# A Nanobody on the Helix and Loop Face of a Winged Helix-Turn-Helix Domain

## The target surface and the starting design

The binder covers a face of the target built from helices and a connecting loop. The target is a winged helix-turn-helix domain-containing protein from an unclassified *Nocardioides*, and the binder is a nanobody (VHH). Both sequences are numbered sequentially along the chain shown.

Target sequence: MIEVQDVRLDPDGRRAWRGEEEITFSRKEFDLVHALIARAGDIVTREELMRDVWHASFWTSSKTIDVHLGWVRRKLGDDSRRPHLISTIRGKGLRFETR

Starting nanobody: QVQLVQSGGGLVQAGGSLRLSCAASVRLGSIYEMGWYRQAPGKQRELVADIRIDGKINYADSGKGRFTISRDNAKNTVYLQMNRLKPEDTAVYYCHAITRDGDDGEAWGQGTQVTVSS

Here is the predicted structure of the unmutated complex.
């Protein structure tokens, strides 16, 4: 079980929650959140995500990552009404925020 | 898993035209975005054009004004019409999909060679 802020992730059971609400992620949405929350506070590069989440031989489009990130943010409710959970760090990558 | 099957391509003289087709194994309404990429020898794969589920289209500068992306939802097919072809357009062209469903979240077609002779 990995917990950061009010997000909890069970990698073995492939289950996730925001607060008390269980969130149903698609396969790749779960893998994307997992890669980020496991390294919460650190920047994860798009190259690392292509390798670790899509297992790419360098053919996954960066648009694919950004589209899935948008779906993840929507499911997490990661908007101006709640603390920011996943930040885009321009020119560097993505970060799951610890606070 | 979405499958993408490409057709079209081939050898054409400069100034000529080709239409590439990409048929999806699922209804296009379940695919967030489809597009075309190309890769010339010794170069990185680059975007040519894409079309989103809501109909928004984006073109890369290299083919803008000469290439047209379109879709036919009844046939689950996306097209790339390429006009006024130049030798610089010589590449393998790949169809791509970003899917809401499926295990991989994306799919690639098998590729088709386009060769433009001078």

The covered surface is mixed. Target residues W54, W59, V67 and W71 offer hydrophobic and aromatic area, T60, S61, S62 and T64 offer small polar groups, and R27, K63 and K75 carry positive charge, with E29 a lone acid among them. In the starting design, CDR1 places Y32 against V67 and W71, and E33 in a salt bridge with K63. D50 in CDR2 also pairs with K63. In CDR3, I98 lies over K63, T64 and V67, R100 rests on W71, D103 pairs with R27, the backbone of D104 hydrogen-bonds to W54, and E106 hydrogen-bonds to T60 and T64.

Every structure and every binding effect below is computed by a model, not measured. Each variant is compared with the parent, the best design so far.

## Y32A + T99S + D103I + G105S

Predicted affinity falls sharply for this variant, and the parent stays. The model cannot place it with confidence, so its new contacts cannot be read. In the parent, Y32 covers V67 and W71, and D103 pairs with R27; T99 and G105 touch the target only lightly. Alanine removes an aromatic ring and isoleucine a negative charge, either of which may contribute, but the four mutations cannot be separated.

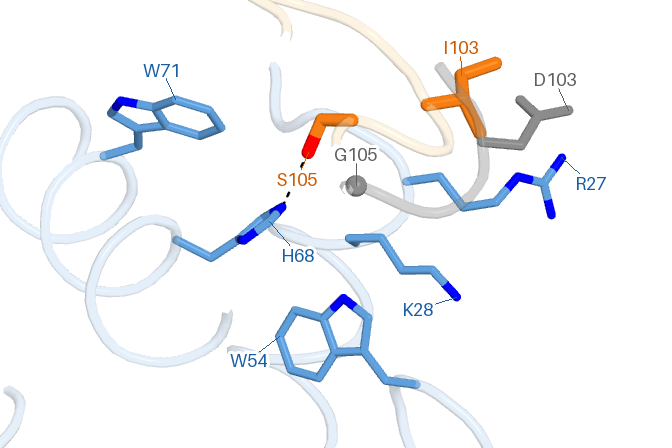
G105S and D103I with target residues R27, K28, W54, H68 and W71; the old side chains are gray, the new ones orange and the target's residues blue. Dashes in these pictures mark polar contacts in a single prediction; a bond that most other predictions lack is treated as absent in the text.

## Y32M + I98Y + T99I + R100V

This variant also shows a large drop in predicted binding, and the parent is kept. The mutations rework the patch where Y32 and R100 meet W71 and I98 meets K63, T64 and V67. No trustworthy placement results. Tyrosine is bulkier than isoleucine and may not fit at 98, though the loss belongs to the set as a whole.

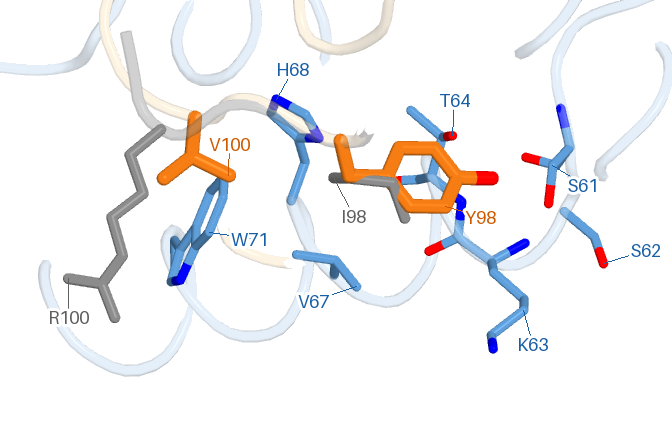
I98Y and R100V, laid onto the earlier design's pose, with target residues S61, S62, K63, T64, V67, H68 and W71.

## R52T + T99S + G102D + D104P

Predicted binding is greatly reduced, so the parent is unchanged. R52 in CDR2 and G102 in CDR3 have no lasting contact with the target, and T99 only grazes H68 and W71. D104 matters more visibly, since its backbone hydrogen-bonds to W54. Proline restricts the backbone and could disturb that contact, but the variant's position is too uncertain to confirm it.

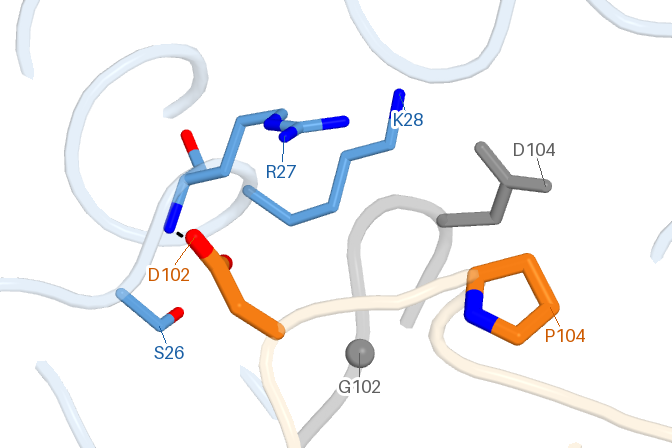
G102D and D104P with target residues S26, R27 and K28.

## D50Y

For this single mutation in CDR2, predicted affinity falls, and the parent remains. D50 forms a salt bridge with K63 of the target. Tyrosine has no negative charge to offer that lysine, which probably explains at least part of the loss. The variant's own contacts are not reliably modelled.

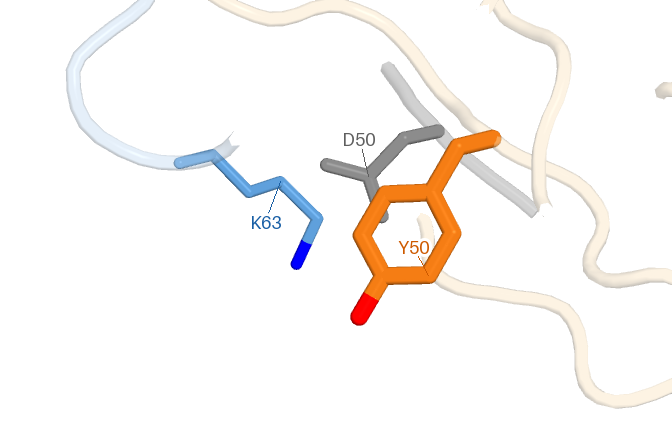
D50Y with target residue K63.

## Y32W + D50H + G105N + E106K

The predicted loss is large here, and the parent is retained. Two acids disappear: D50, paired with K63, and E106, which hydrogen-bonds to T60 and T64 and lies against W54. Lysine at 106 adds positive charge to a binder facing a largely basic surface, a plausible handicap. Y32W keeps an aromatic ring, but its separate effect is hidden, and the pose is unreliable.

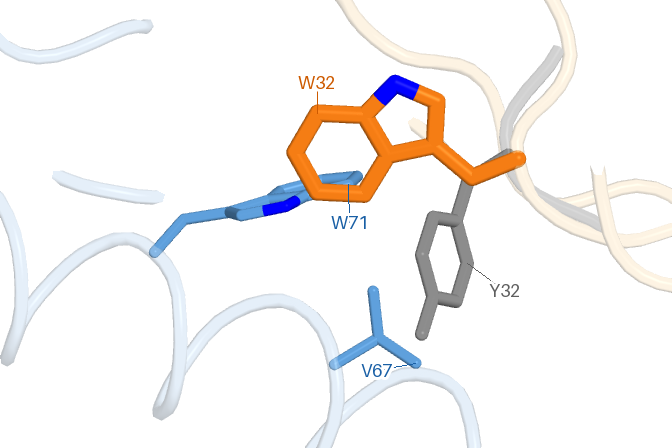
Y32W, laid onto the earlier design's pose, with target residues V67 and W71.

## E33L + R52T + G102N + E106W

Predicted affinity rises, and this variant becomes the parent. At 106, the hydrogen bonds to T60 and T64 give way to broad contact between tryptophan and M50, W54, A56, T60, S61 and T64. L33 loses the salt bridge of E33 and merely brushes K63, while positions 52 and 102 remain without lasting contacts. In the framework, Y37 now hydrogen-bonds to S62 and its backbone, and Q44 to W59. The larger aromatic surface at 106 is a likely contributor, though the gain is shared by four mutations.

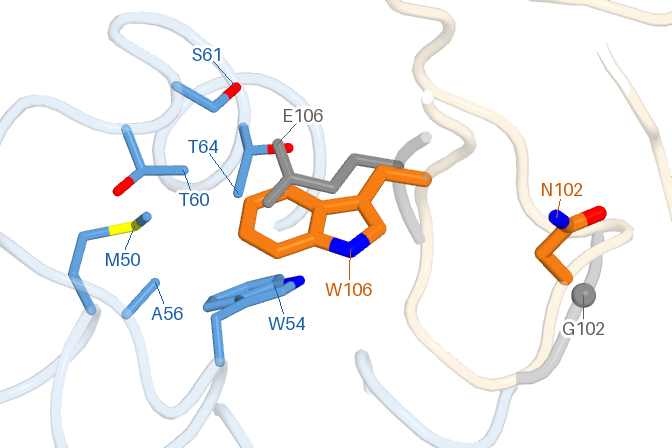
E106W and G102N with target residues M50, W54, A56, T60, S61 and T64.

## D104I

This lone CDR3 mutation brings a large fall in predicted binding, and the parent stands. D104 contacts W54 through its backbone, which isoleucine also has, so that contact alone does not explain the result. Isoleucine does remove a negative charge close to a basic part of the target, a possible cause. The variant cannot be placed confidently.

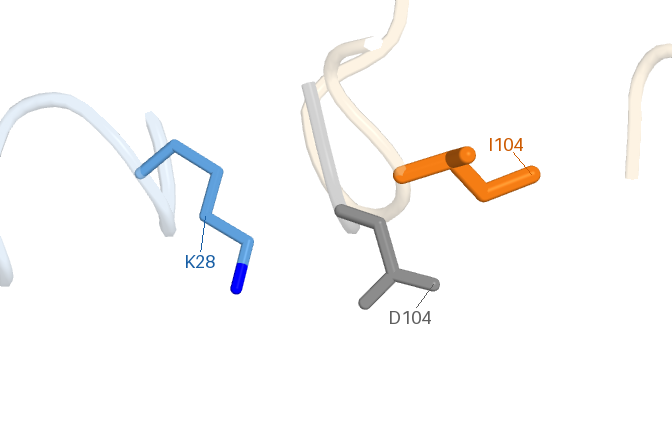
D104I with target residue K28.

## I98T

Predicted affinity drops steeply, and the parent is kept. I98 sits in CDR3 against K63, T64 and V67 of the target. Threonine is smaller and more polar, so it probably gives up hydrophobic contact there. With only one residue altered, the predicted loss can be assigned to this position, even though the new pose is uncertain.

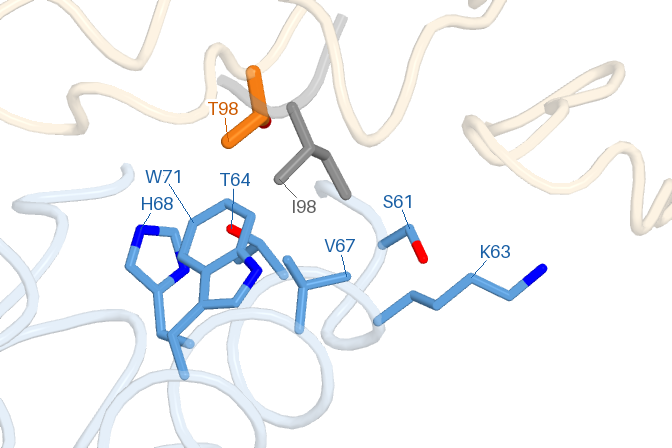
I98T with target residues S61, K63, T64, V67, H68 and W71.

## W106D

Predicted binding is strongly reduced, leaving the parent in place. W106 spreads over M50, W54, A56, T60, S61 and T64. Aspartate is small and charged, and cannot replace that aromatic surface, which is the likely reason for the fall. The model offers no dependable position for the variant.

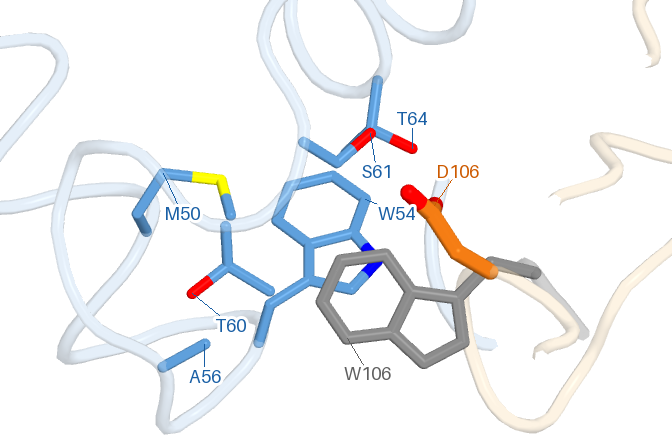
W106D, laid onto the earlier design's pose, with target residues M50, W54, A56, T60, S61 and T64.

## N58D

Predicted affinity is improved, and this variant becomes the new parent. N58, in CDR2, makes only slight contact with K63; D58 forms a salt bridge with it. The mutation stands alone, so the predicted gain belongs to this position, and the added opposite charge is its likely source.

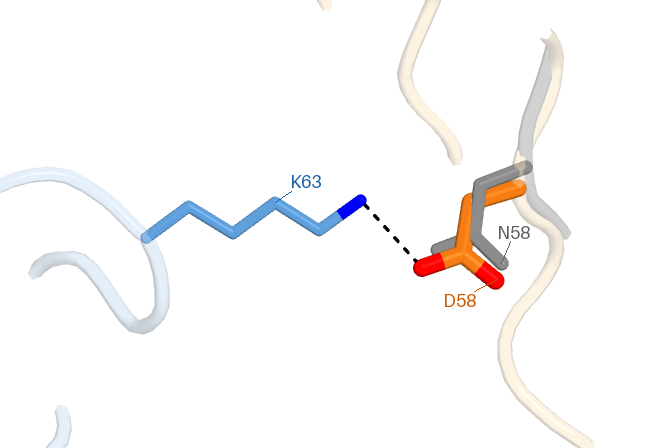
N58D with target residue K63.

## I98R + R100M + D103H + G105Y

Predicted binding falls by a wide margin, and the parent is unchanged. In the parent, I98 covers K63, T64 and V67, R100 pairs with E29 and rests on W71 despite nearby K75, and D103 lies against R27. I98R brings positive charge towards K63, which should be unfavourable. How much each of the four mutations costs is unknown, as the pose is not dependable.

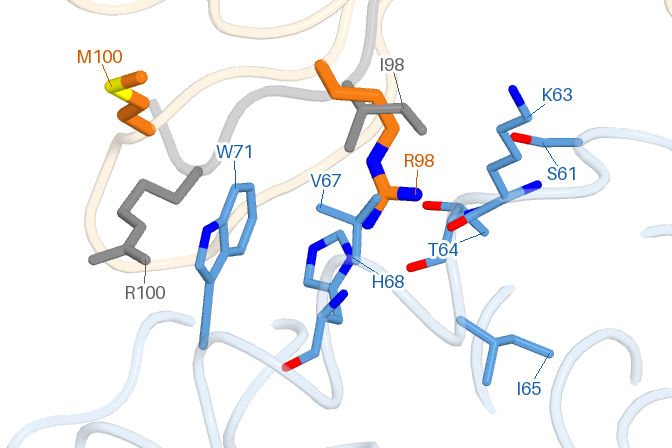
I98R and R100M, laid onto the earlier design's pose, with target residues S61, K63, T64, I65, V67, H68 and W71.

## D58N + T99S + N102D + W106E

The predicted affinity of this variant is lower, and the parent is retained. N58 loses the salt bridge to K63 and returns to a light touch. E106 hydrogen-bonds to T64 and still meets W54, but no longer reaches M50, A56 or S61. S99 grazes W71 much as T99 does, and D102 stays clear of the target. Lost charge pairing and lost aromatic surface both fit the result, without showing which weighs more.

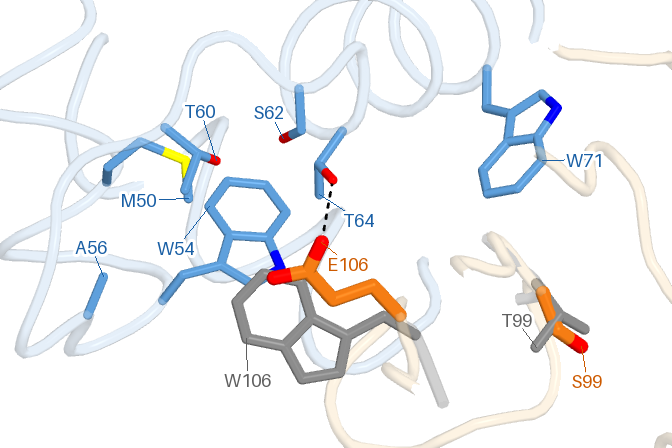
W106E and T99S with target residues M50, W54, A56, T60, S62, T64 and W71.

## D50G + H96Y + I98Q + D104G

A large predicted loss follows, and the parent stays. D50 and D104 hold salt bridges with K63 and R27 respectively, H96 hydrogen-bonds to S61, and I98 supplies hydrophobic contact. Glycine cannot form either salt bridge, and glutamine is more polar than isoleucine. Any of these changes may matter, but the uncertain pose does not separate them.

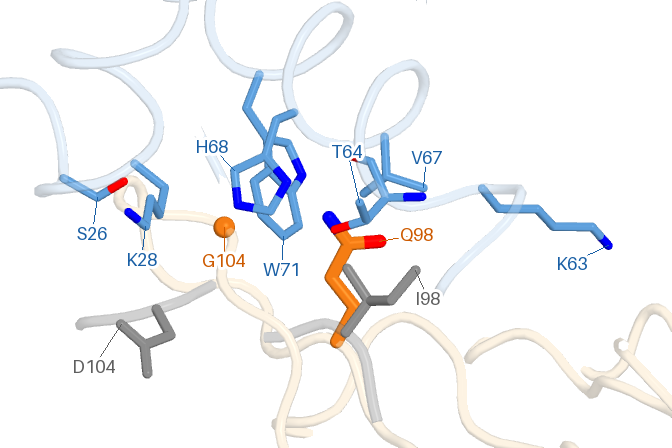
I98Q and D104G, laid onto the earlier design's pose, with target residues S26, K28, K63, T64, V67, H68 and W71.

## W106E

Predicted binding is reduced, so the parent remains. E106 gains hydrogen bonds to T60 and T64, Y37 gains one to S61, and R45 moves against W59. Yet contact between residue 106 and M50, W54, A56 and S61 disappears. In this model, the new polar contacts apparently do not compensate for the lost aromatic surface.

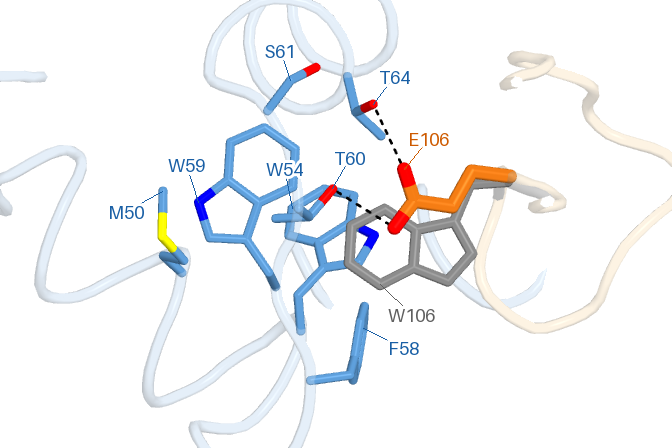
W106E with target residues M50, W54, F58, W59, T60, S61 and T64.

## L33I + I53K + D104L + W106E

Predicted affinity falls heavily, and the parent is kept. E106 again hydrogen-bonds to T60 and T64, with the same gains at Y37 and R45. L104 keeps the backbone hydrogen bond to W54 but lacks the salt bridge of D104 with R27. I33 shifts its light contact from K63 to V67, and K53 has no stable contact. The fall exceeds that of W106E alone, so the other mutations probably add to the cost, with the missing salt bridge one candidate.

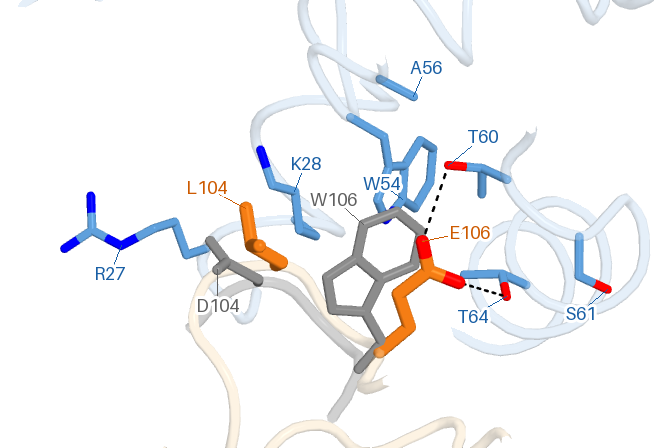
W106E and D104L with target residues R27, K28, W54, A56, T60, S61 and T64.

## D103I

Predicted binding is reduced by this mutation, and the parent stands. Both D103 and I103 lie against R27, so the listed contact hardly changes. Isoleucine is uncharged, however, and the loss of a negative charge beside arginine is a reasonable explanation.

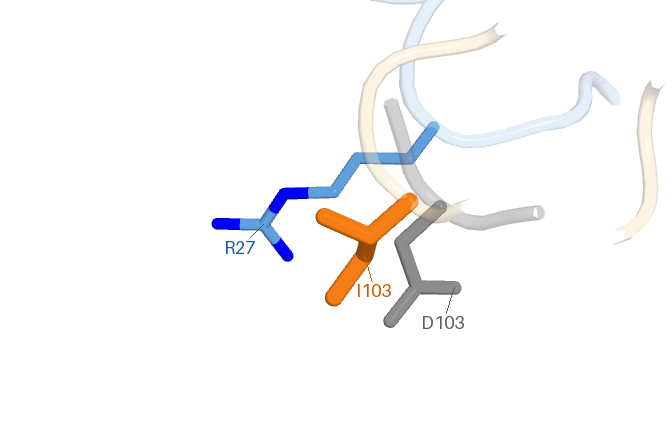
D103I with target residue R27.

## Y32F + H96Y + I98N + D103N

This variant suffers a large predicted loss, and the parent does not change. Phenylalanine retains the ring at 32 but not the hydroxyl. Asparagine places a polar group where I98 meets K63, T64 and V67, and removes the charge of D103 near R27. The polar change at 98 may be costly, but the set is inseparable and its pose unreliable.

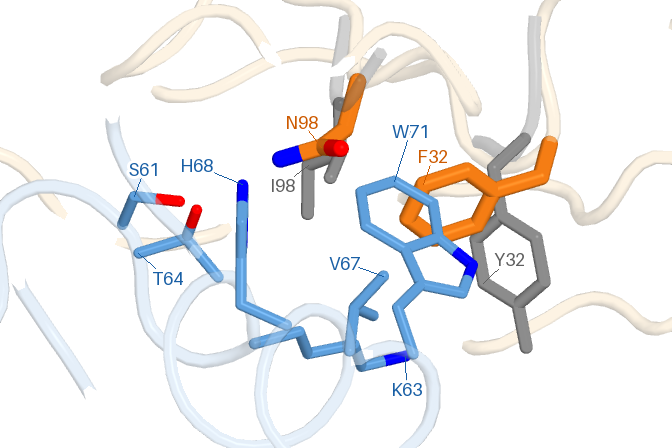
Y32F and I98N, laid onto the earlier design's pose, with target residues S61, K63, T64, V67, H68 and W71.

## T99R

Predicted affinity falls, and the parent is retained. R99 touches W71 as lightly as T99 does. Elsewhere, R100 loses its salt bridge with E29, though it also leaves the neighbourhood of K75, while Y37 and R45 gain contacts with S62, F58 and T60. The lost salt bridge may outweigh these gains.

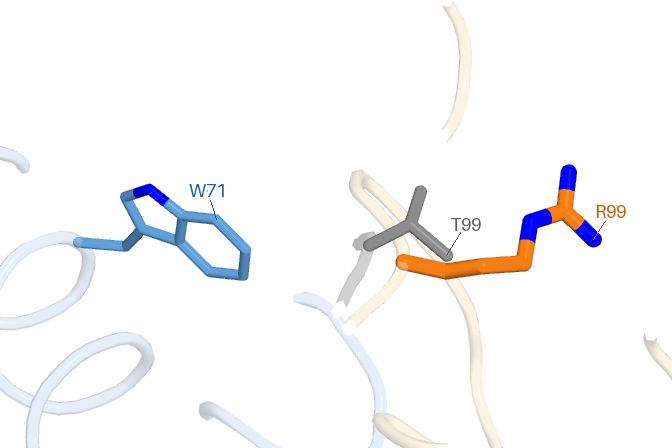
T99R with target residue W71.

## D58F

Predicted binding is reduced, and the parent is kept. The salt bridge between D58 and K63 disappears, and F58 makes only slight contact with that lysine. An aromatic ring cannot supply the missing negative charge, the probable reason for the loss.

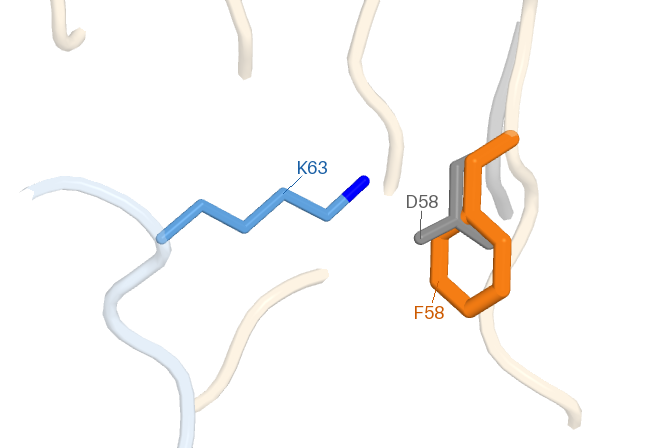
D58F with target residue K63.

## The best design

The best design is the variant that introduces N58D. Relative to the start it carries E33L, R52T, N58D, G102N and E106W, and its predicted affinity is far higher.

Final nanobody: QVQLVQSGGGLVQAGGSLRLSCAASVRLGSIYLMGWYRQAPGKQRELVADITIDGKIDYADSGKGRFTISRDNAKNTVYLQMNRLKPEDTAVYYCHAITRDNDDGWAWGQGTQVTVSS

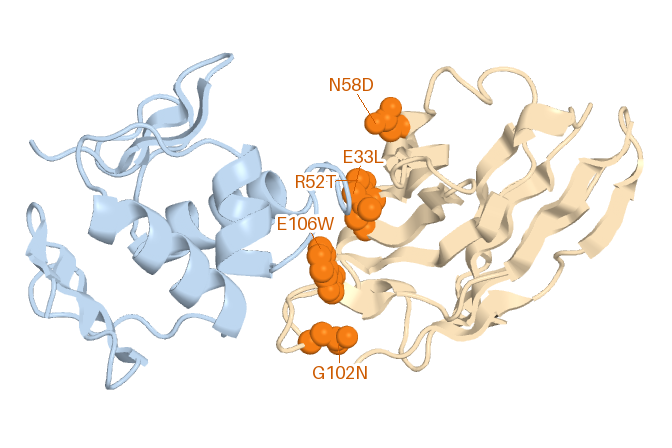
The whole final complex, with the target pale blue, the binder pale orange and the side chains that differ from the start shown as orange spheres.

## What this target wants from a binder

The predictions favor a binder that pairs acids with the target's basic residues and sets hydrophobic side chains between them. Around K63, aspartate suits binder positions 50 and 58. At 58, both asparagine and phenylalanine do worse, the former tested in reverse by N58D. At 50, tyrosine alone lowers predicted affinity.

Near R27, acids are favored at 103 and 104. D103I alone is costly, and D104I more so; every other replacement at 104 comes in a set with a large predicted loss.

Position 98 favors isoleucine against K63, T64 and V67. Threonine alone causes a large predicted loss, and sets carrying tyrosine, arginine, glutamine or asparagine fare equally badly. At 106, the predictions favor tryptophan, whose broad surface suits M50, W54, A56, S61 and T64. Glutamate is weaker despite its hydrogen bonds, and aspartate is weaker still.

Other positions are less settled. Y32 lies well against V67 and W71, but its replacements were only tried in groups, as were those of H96 and R100. The benefit of E33L, R52T and G102N is likewise unproven individually. T99 is best not changed to arginine. Above all, the predictions advise against removing acids near R27 and K63, putting polar or charged groups at 98, or trading the broad aromatic contact at 106 for a few hydrogen bonds.